Student: What is the target, and where does the binder sit?

Tutor: It is ParE, a plasmid stabilization system protein from the Chryseobacterium group. The binder, a nanobody, sits against a helical face rich in acidic residues, beside the N-terminal strand.

Student: The target sequence is: MIRVEITEEAQQDIDNIEEFLLQNWNERVLLNFYDKLENAITILESGKVFFEKYEDTKYRKFLLTKHNTMICDLRADVLYVLRIINNFQNPDDNYESISK

The starting nanobody is: QVQLVESGGGLVQAGGSLRLSCAASRRASRALGMAWFRQAPGKEREFVAKINRSGSRTTYGDSVKGRFTISRDNAEYLVYLQMDSLKPEDTAVYYCAADWGSFSATAPEDFDYWGQGTQVTVSS

Computed backbone of the complex, before any changes:
Amino acid sequence: MIRVEITEEAQQDIDNIEEFLLQNWNERVLLNFYDKLENAITILESGKVFFEKYEDTKYRKFLLTKHNTMICDLRADVLYVLRIINNFQNPDDNYESISK
Amino acid sequence: QVQLVESGGGLVQAGGSLRLSCAASRRASRALGMAWFRQAPGKEREFVAKINRSGSRTTYGDSVKGRFTISRDNAEYLVYLQMDSLKPEDTAVYYCAADWGSFSATAPEDFDYWGQGTQVTVSS
């Protein structure tokens, strides 16, 4: 089992996703997103996840929903969720936001 | 700003019931987990109950399972602890807490934000 930490920047990404889903969809869709996020954290904690690299960086990606991907960095025995990005954004912009 | 404020504590006779409320700021209510802990004099903080962000999952400490119920009202940013069949050993300060981690996390050090606490006293 590994510990998963959600960074302040990733928490802000989640807040932004919530606002988007409430504005453009409804509460049911929002609550489903949170259940998927919680399940993803549980899966990541198991330590049994095959990670794909995020482009040519040291960071790993984990598909959260068909629209969002978690960008992670494993540091010692803690997996940090650095950002939760939109799958259709420009990768260069996403890389700059997580490397800062 | 993250803020958690407990209310509803008081003096109640054994066998009675009490409902605690936790008012969360909008940002606190978006935490992935909201929980109740309690601390009796001279003891470490004890996990009581936890509810996830959607309200679809709950978990309870062994000493309260079957007697206490955690619930939430996401529209009003409230988390509740309904305490039934109260016993003198339930006497403690009850704390509302929030974390951004795993639902399985139930240790006090896993929680980032804490309220000030509300006293519950159960007389025999």
């Amino acid at each position: 089992m590994i510990r998963v930490e959600i960074t302040e920047e990733a928490q802000q990404d989640i807040d932004n996703i919530e606002e988007f889903l409430l504005q453009n969809w409804n509460e049911r869709v929002l609550l489903n997103f949170y259940d998927k996020l919680e399940n993803a954290i549980t899966i990541l904690e198991s330590g049994k996840v095959f990670f794909e690299k995020y482009e040519d960086t040291k960071y790993r990606k984990f598909l959260l929903t068909k629209h969002n991907t978690m960008i992670c960095d494993l540091r010692a025995d803690v997996l940090y969720v650095l950002r939760i990005i939109n799958n259709f954004q420009n990768p260069d912009d996403n890389y700059e936001s997580i490397s800062k | 700003q993250v803020q958690l404020v407990e209310s509803g504590g008081g003096l109640v006779q054994a066998g009675g019931s009490l409902r605690l409320s936790c008012a969360a700021s909008r940002r606190a209510s978006r935490a992935l987990g909201m929980a109740w802990f309690r601390q009796a004099p001279g003891k470490e903080r004890e996990f009581v109950a936890k509810i996830n962000r959607s309200g679809s999952r709950t978990t309870y400490g062994d000493s309260v399972k079957g007697r206490f119920t955690i619930s939430r009202d996401n529209a009003e940013y409230l988390v509740y602890l309904q305490m039934d069949s109260l016993k003198p050993e339930d006497t403690a300060v009850y704390y509302c807490a929030a974390d951004w981690g795993s639902f399985s996390a139930t240790a006090p050090e896993d929680f980032d934000y804490w309220g000030q606490g509300t006293q519950v006293t159960v007389s025999s």

How should I read the results?

Tutor: All structures and binding outcomes here are computational predictions, and none is measured. Numbering runs sequentially along each chain, not by an antibody scheme. Each round's substitutions are made in the nanobody and judged against the parent sequence, the best design so far.

Student: What do Ser54Asn in CDR2 and Ser102Asn in CDR3 do?

Tutor: The modelled interaction gets weaker. In the parent, Ser54 touches target Leu31 and hydrogen-bonds to target Asp35, while Ser102 bonds to target Glu45. The variant has no reliable pose, so its contacts are unknown.

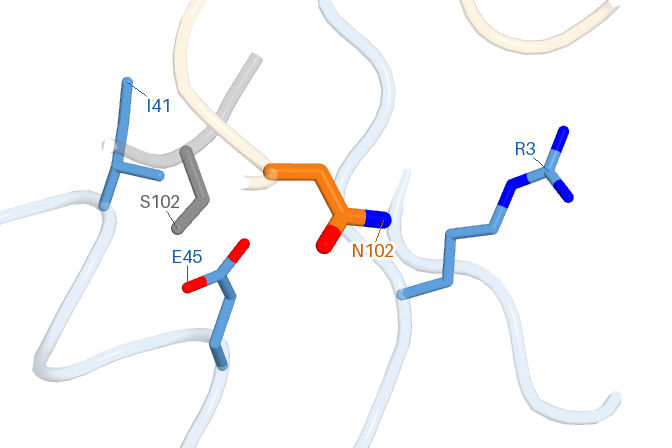
Ser102Asn near target Arg3, Ile41 and Glu45, with the old side chain gray, the new one orange and target residues blue. Only one of the repeated predictions is pictured each time, with dashes for its possible hydrogen bonds; the description keeps to bonds found in a majority of the models.

Student: And Arg57Asn with Ser102Leu?

Tutor: They make the modelled interaction much weaker. Asparagine lacks the charge for CDR2 Arg57's salt bridge to target Glu38, and leucine lacks Ser102's hydroxyl. Either could matter, and the pose is again uncertain.

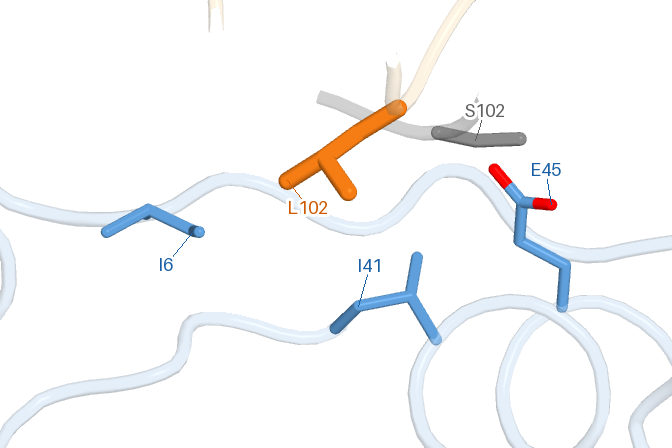
Ser102Leu beside target Ile6, Ile41 and Glu45.

Student: What about Arg53Pro, in CDR2?

Tutor: The modelled interaction weakens. Arg53 pairs with target Glu18 and rests on target Tyr34. Proline removes the charge and may distort the loop, though no trustworthy pose confirms that.

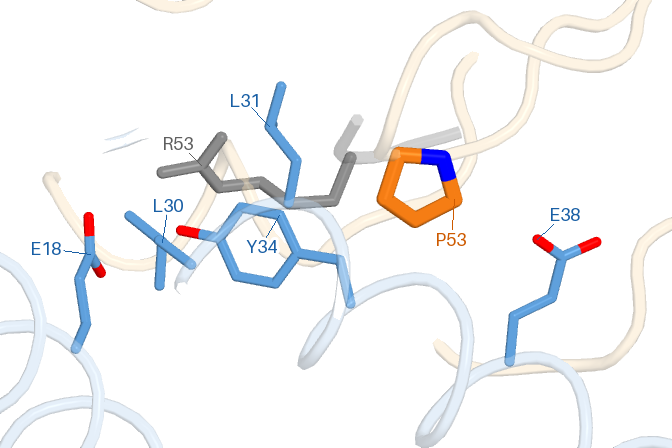
Arg53Pro with target Glu18, Tyr34 and Glu38.

Student: How do Ser56Lys and Ser102His fare?

Tutor: The modelled interaction is far weaker. The substitutions replace serines bonded to target Asp35 and Glu45, and the variant cannot be placed with confidence. Adding positive charge near an acidic surface is apparently no guarantee of a gain.

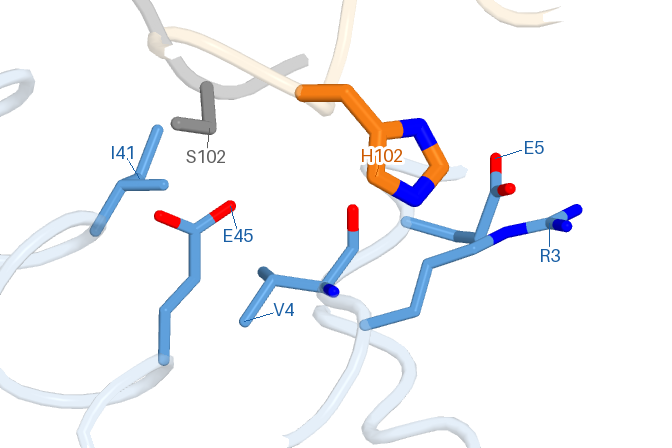
Ser102His, laid onto the parent's pose, near target Glu5, Ile41 and Glu45.

Student: What does Arg57Ser do alone?

Tutor: It gives a weaker modelled interaction. There is no dependable pose, but serine cannot form the salt bridge to target Glu38, which suggests that this charge pair contributes.

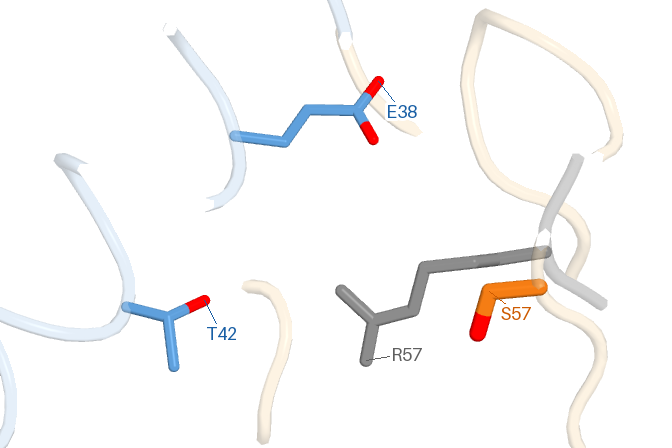
Arg57Ser near target Glu38 and Thr42.

Student: Next come Ser56Ile and Ser102Thr.

Tutor: With these, the modelled interaction weakens sharply. Isoleucine cannot keep Ser56's hydrogen bond to target Asp35, whereas threonine retains a hydroxyl. The pose is unresolved and the effects are inseparable. The starting sequence remains the parent.

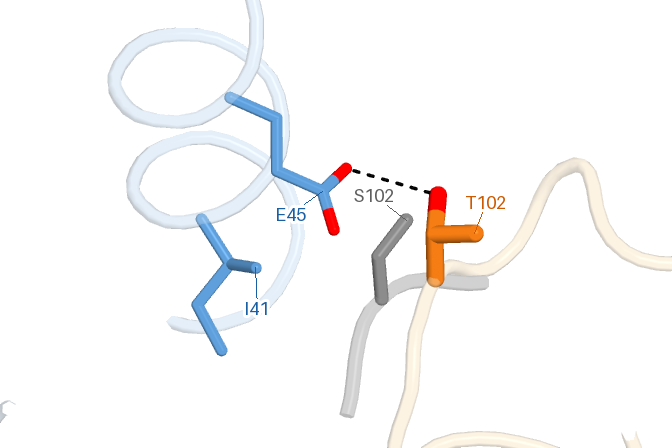
Ser102Thr beside target Ile41 and Glu45.

Student: And Gly101Arg with Ser102Thr, both in CDR3?

Tutor: The modelled interaction gets stronger, and both enter the parent sequence. Gly101 has no lasting contact, while Arg101 forms a salt bridge with target Glu5 and a backbone-to-backbone hydrogen bond with target Ile6, despite nearing the like-charged target Arg3. Thr102 lies against target Glu5, and binder Ser104 takes over the bond to target Glu45. Gripping the strand may outweigh what binder Trp100 loses at target Gln11 and Ile14, but neither substitution can be credited alone.

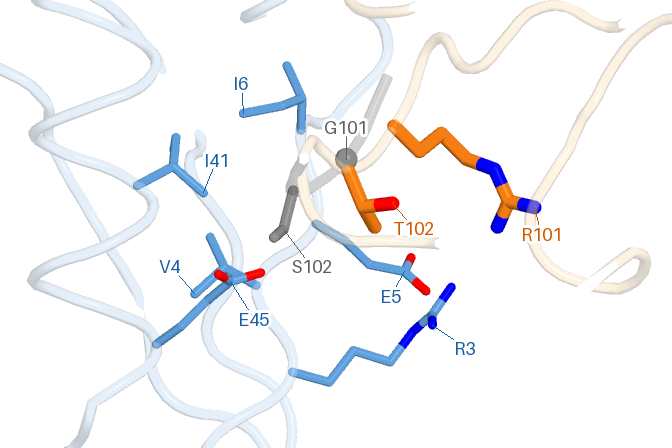
Gly101Arg and Ser102Thr with target Arg3, Glu5, Ile6 and Glu45.

Student: What happens with Arg30Asn in CDR1 and Ser54Met?

Tutor: The modelled interaction becomes weaker. Arg30's salt bridge to target Glu18 turns into a hydrogen bond from asparagine. Met54 adds contacts with target Tyr34 and Glu38, but both position 54 and binder Ser56 lose their bonds to target Asp35. The additions seem not to repay those polar losses.

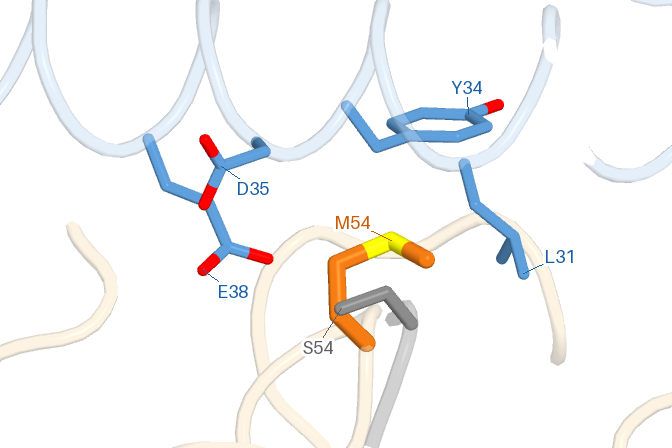
Ser54Met among target Leu31, Tyr34, Asp35 and Glu38.

Student: How about Leu32Phe in CDR1 with Ser104Asp in CDR3?

Tutor: The result is a much weaker modelled interaction. Phenylalanine packs against target Ile6, Gln11 and Ile14, where leucine only grazes the surface. But Asp104 replaces a hydrogen bond to target Glu45 with a facing negative charge. Repulsion is a plausible cause, though the bulkier ring may contribute.

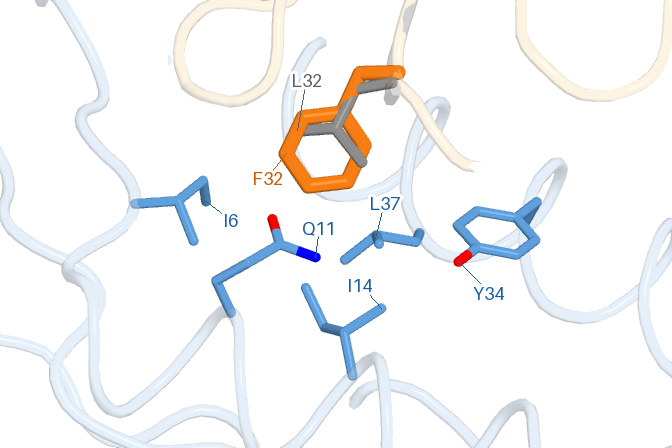
Leu32Phe near target Ile6, Gln11 and Ile14.

Student: And Arg27Phe in CDR1 with Phe103Ala in CDR3?

Tutor: Together they greatly weaken the modelled interaction. Arg27's salt bridge to target Asp15 goes, with no stable replacement. Phe103 lies against target Leu37, Glu38 and Ile41, and alanine is too short to fill that space. Both losses could count.

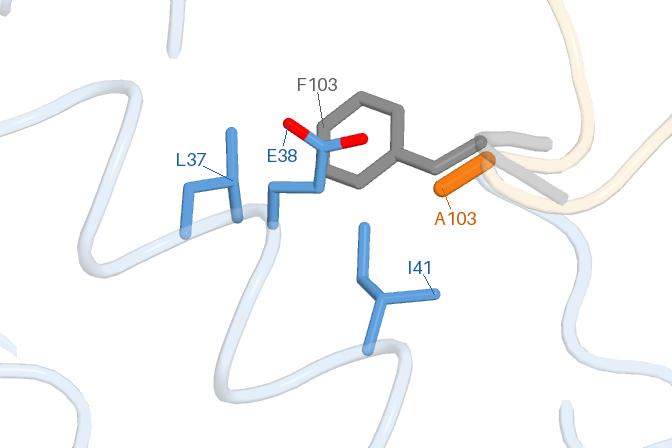
Phe103Ala beside target Leu37, Glu38 and Ile41.

Student: What do Asn52Ser and Ser54Thr do in CDR2?

Tutor: They strengthen the modelled interaction and are carried forward. Ser52 keeps asparagine's hydrogen bond to target Glu38 but drops the one to target Asp35. Thr54 trades serine's contacts for packing against target Tyr34, Asp35 and Glu38, bonding to the last through both backbone and side chain. Binder Arg53 gains a backbone bond to that glutamate, and binder Arg57 pairs with target Asp35 as binder Ser56 lets go. The pair appears to settle the loop around target Glu38.

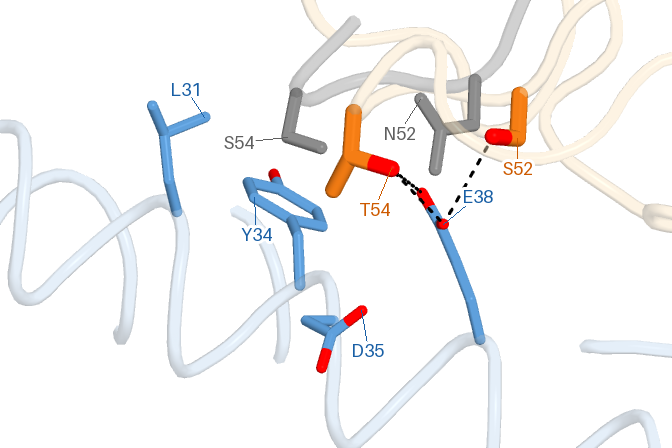
Asn52Ser and Ser54Thr with target Tyr34, Asp35 and Glu38.

Student: What about Arg53Lys with Arg101Ile?

Tutor: The modelled interaction gets far weaker. Lys53 still touches target Tyr34 but, despite its charge, loses the salt bridge to target Glu18. Ile101 only brushes the strand, without the backbone bond to target Ile6. Binder Arg30 and Arg57 also lose salt bridges, to target Glu19 and Asp35 respectively, so the cause may be spread widely.

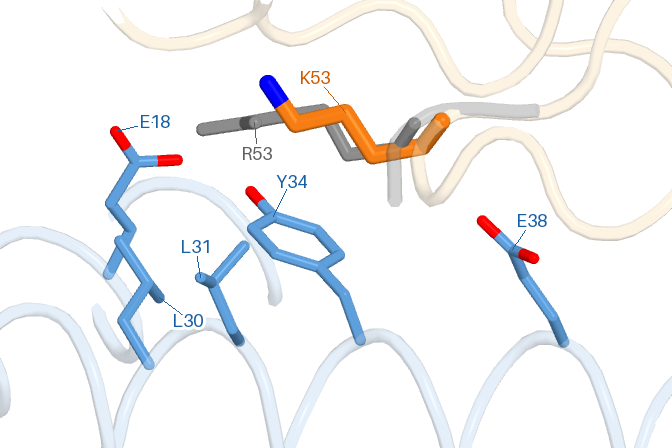
Arg53Lys near target Glu18, Tyr34 and Glu38.

Student: And Arg53Val by itself?

Tutor: Valine leaves the modelled interaction weaker. It keeps the packing on target Tyr34 and the backbone bond to target Glu38, but cannot pair with target Glu18. Considering proline and lysine too, this position probably needs arginine's reach as well as its charge.

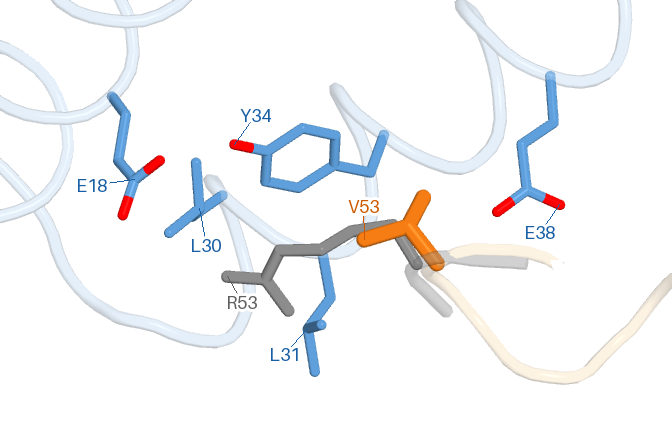
Arg53Val near target Glu18, Tyr34 and Glu38.

Student: What does Arg30Tyr do?

Tutor: It weakens the modelled interaction considerably. The ring lies against target Glu18, Leu30, Leu31 and Tyr34 and hydrogen-bonds to target Glu27. However, Arg30's salt bridges to target Glu18 and Glu19 vanish, as does binder Arg53's to target Glu18. Charge pairing seems to matter more here than broad packing.

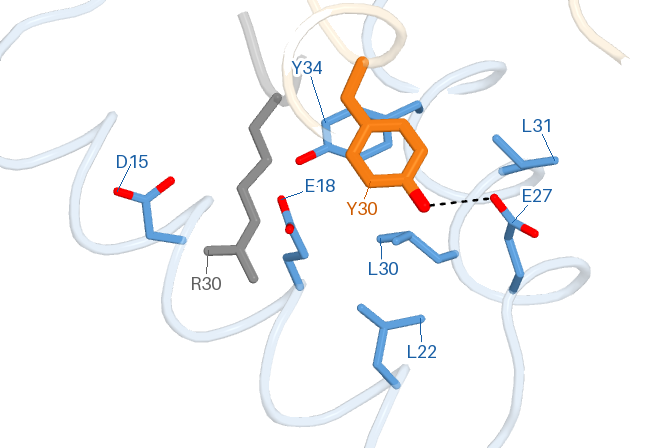
Arg30Tyr among target Glu18, Glu27, Leu30, Leu31 and Tyr34.

Student: How does Ser56Tyr fare?

Tutor: The modelled interaction grows stronger, and tyrosine joins the parent sequence. Ser56 now only skims target Asp35 and Glu38, whereas the ring packs against that aspartate. It probably adds contact at little cost. When lysine and isoleucine appeared here, serine still had a hydrogen bond to lose, and position 102 changed too.

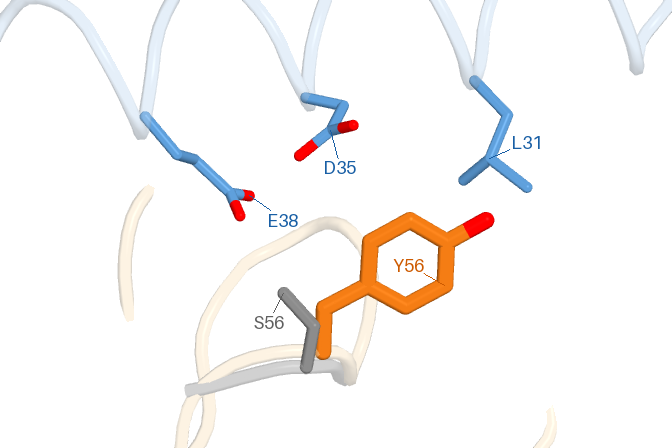
Ser56Tyr beside target Leu31, Asp35 and Glu38.

Student: And Thr54Ser with Arg57Ser?

Tutor: The modelled interaction turns weaker, so the parent stays. Ser54 keeps threonine's hydrogen bonds to target Glu38 but no longer packs against it. Ser57 loses arginine's salt bridges to target Asp35 and Glu38, likely the larger cost given the earlier result for Arg57Ser alone.

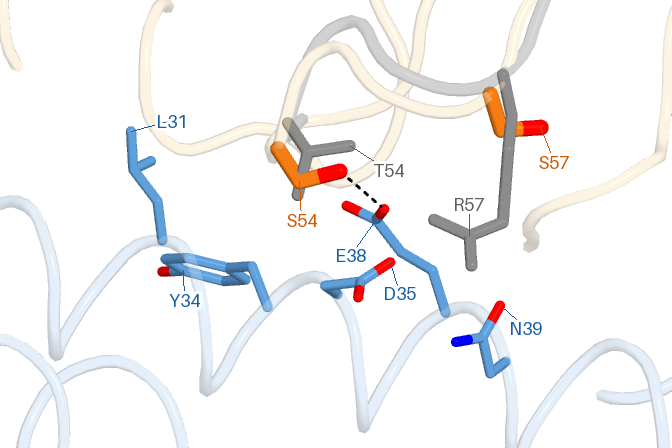
Thr54Ser and Arg57Ser near target Tyr34, Asp35 and Glu38.

Student: Which design comes out best?

Tutor: The one carrying Asn52Ser, Ser54Thr, Ser56Tyr, Gly101Arg and Ser102Thr. Its modelled interaction is far stronger than the starting nanobody's, and its interface is confidently predicted.

Its sequence is: QVQLVESGGGLVQAGGSLRLSCAASRRASRALGMAWFRQAPGKEREFVAKISRTGYRTTYGDSVKGRFTISRDNAEYLVYLQMDSLKPEDTAVYYCAADWRTFSATAPEDFDYWGQGTQVTVSS

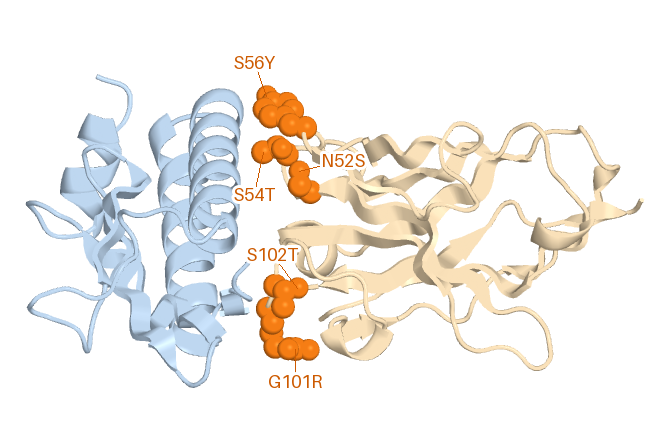
The final complex, with the target pale blue, the binder pale orange and side chains that differ from the start as orange spheres.

Student: So what does this target want from a binder?

Tutor: The predictions favor arginines facing its acidic residues: binder position 30 for target Glu18 and Glu19, 53 for target Glu18, and 57 for target Asp35 and Glu38. They also favor tyrosine at binder position 56, against target Asp35.

On evidence from paired substitutions, they favor small hydroxyl side chains at binder positions 52 and 54 around target Glu38, Arg101 with Thr102 along the target's strand, and keeping binder Arg27 for target Asp15, Phe103 over target Ile41 and Ser104 for target Glu45. They argue against placing an acid opposite target Glu45, shrinking binder Phe103, or trading the arginines' salt bridges for extra packing.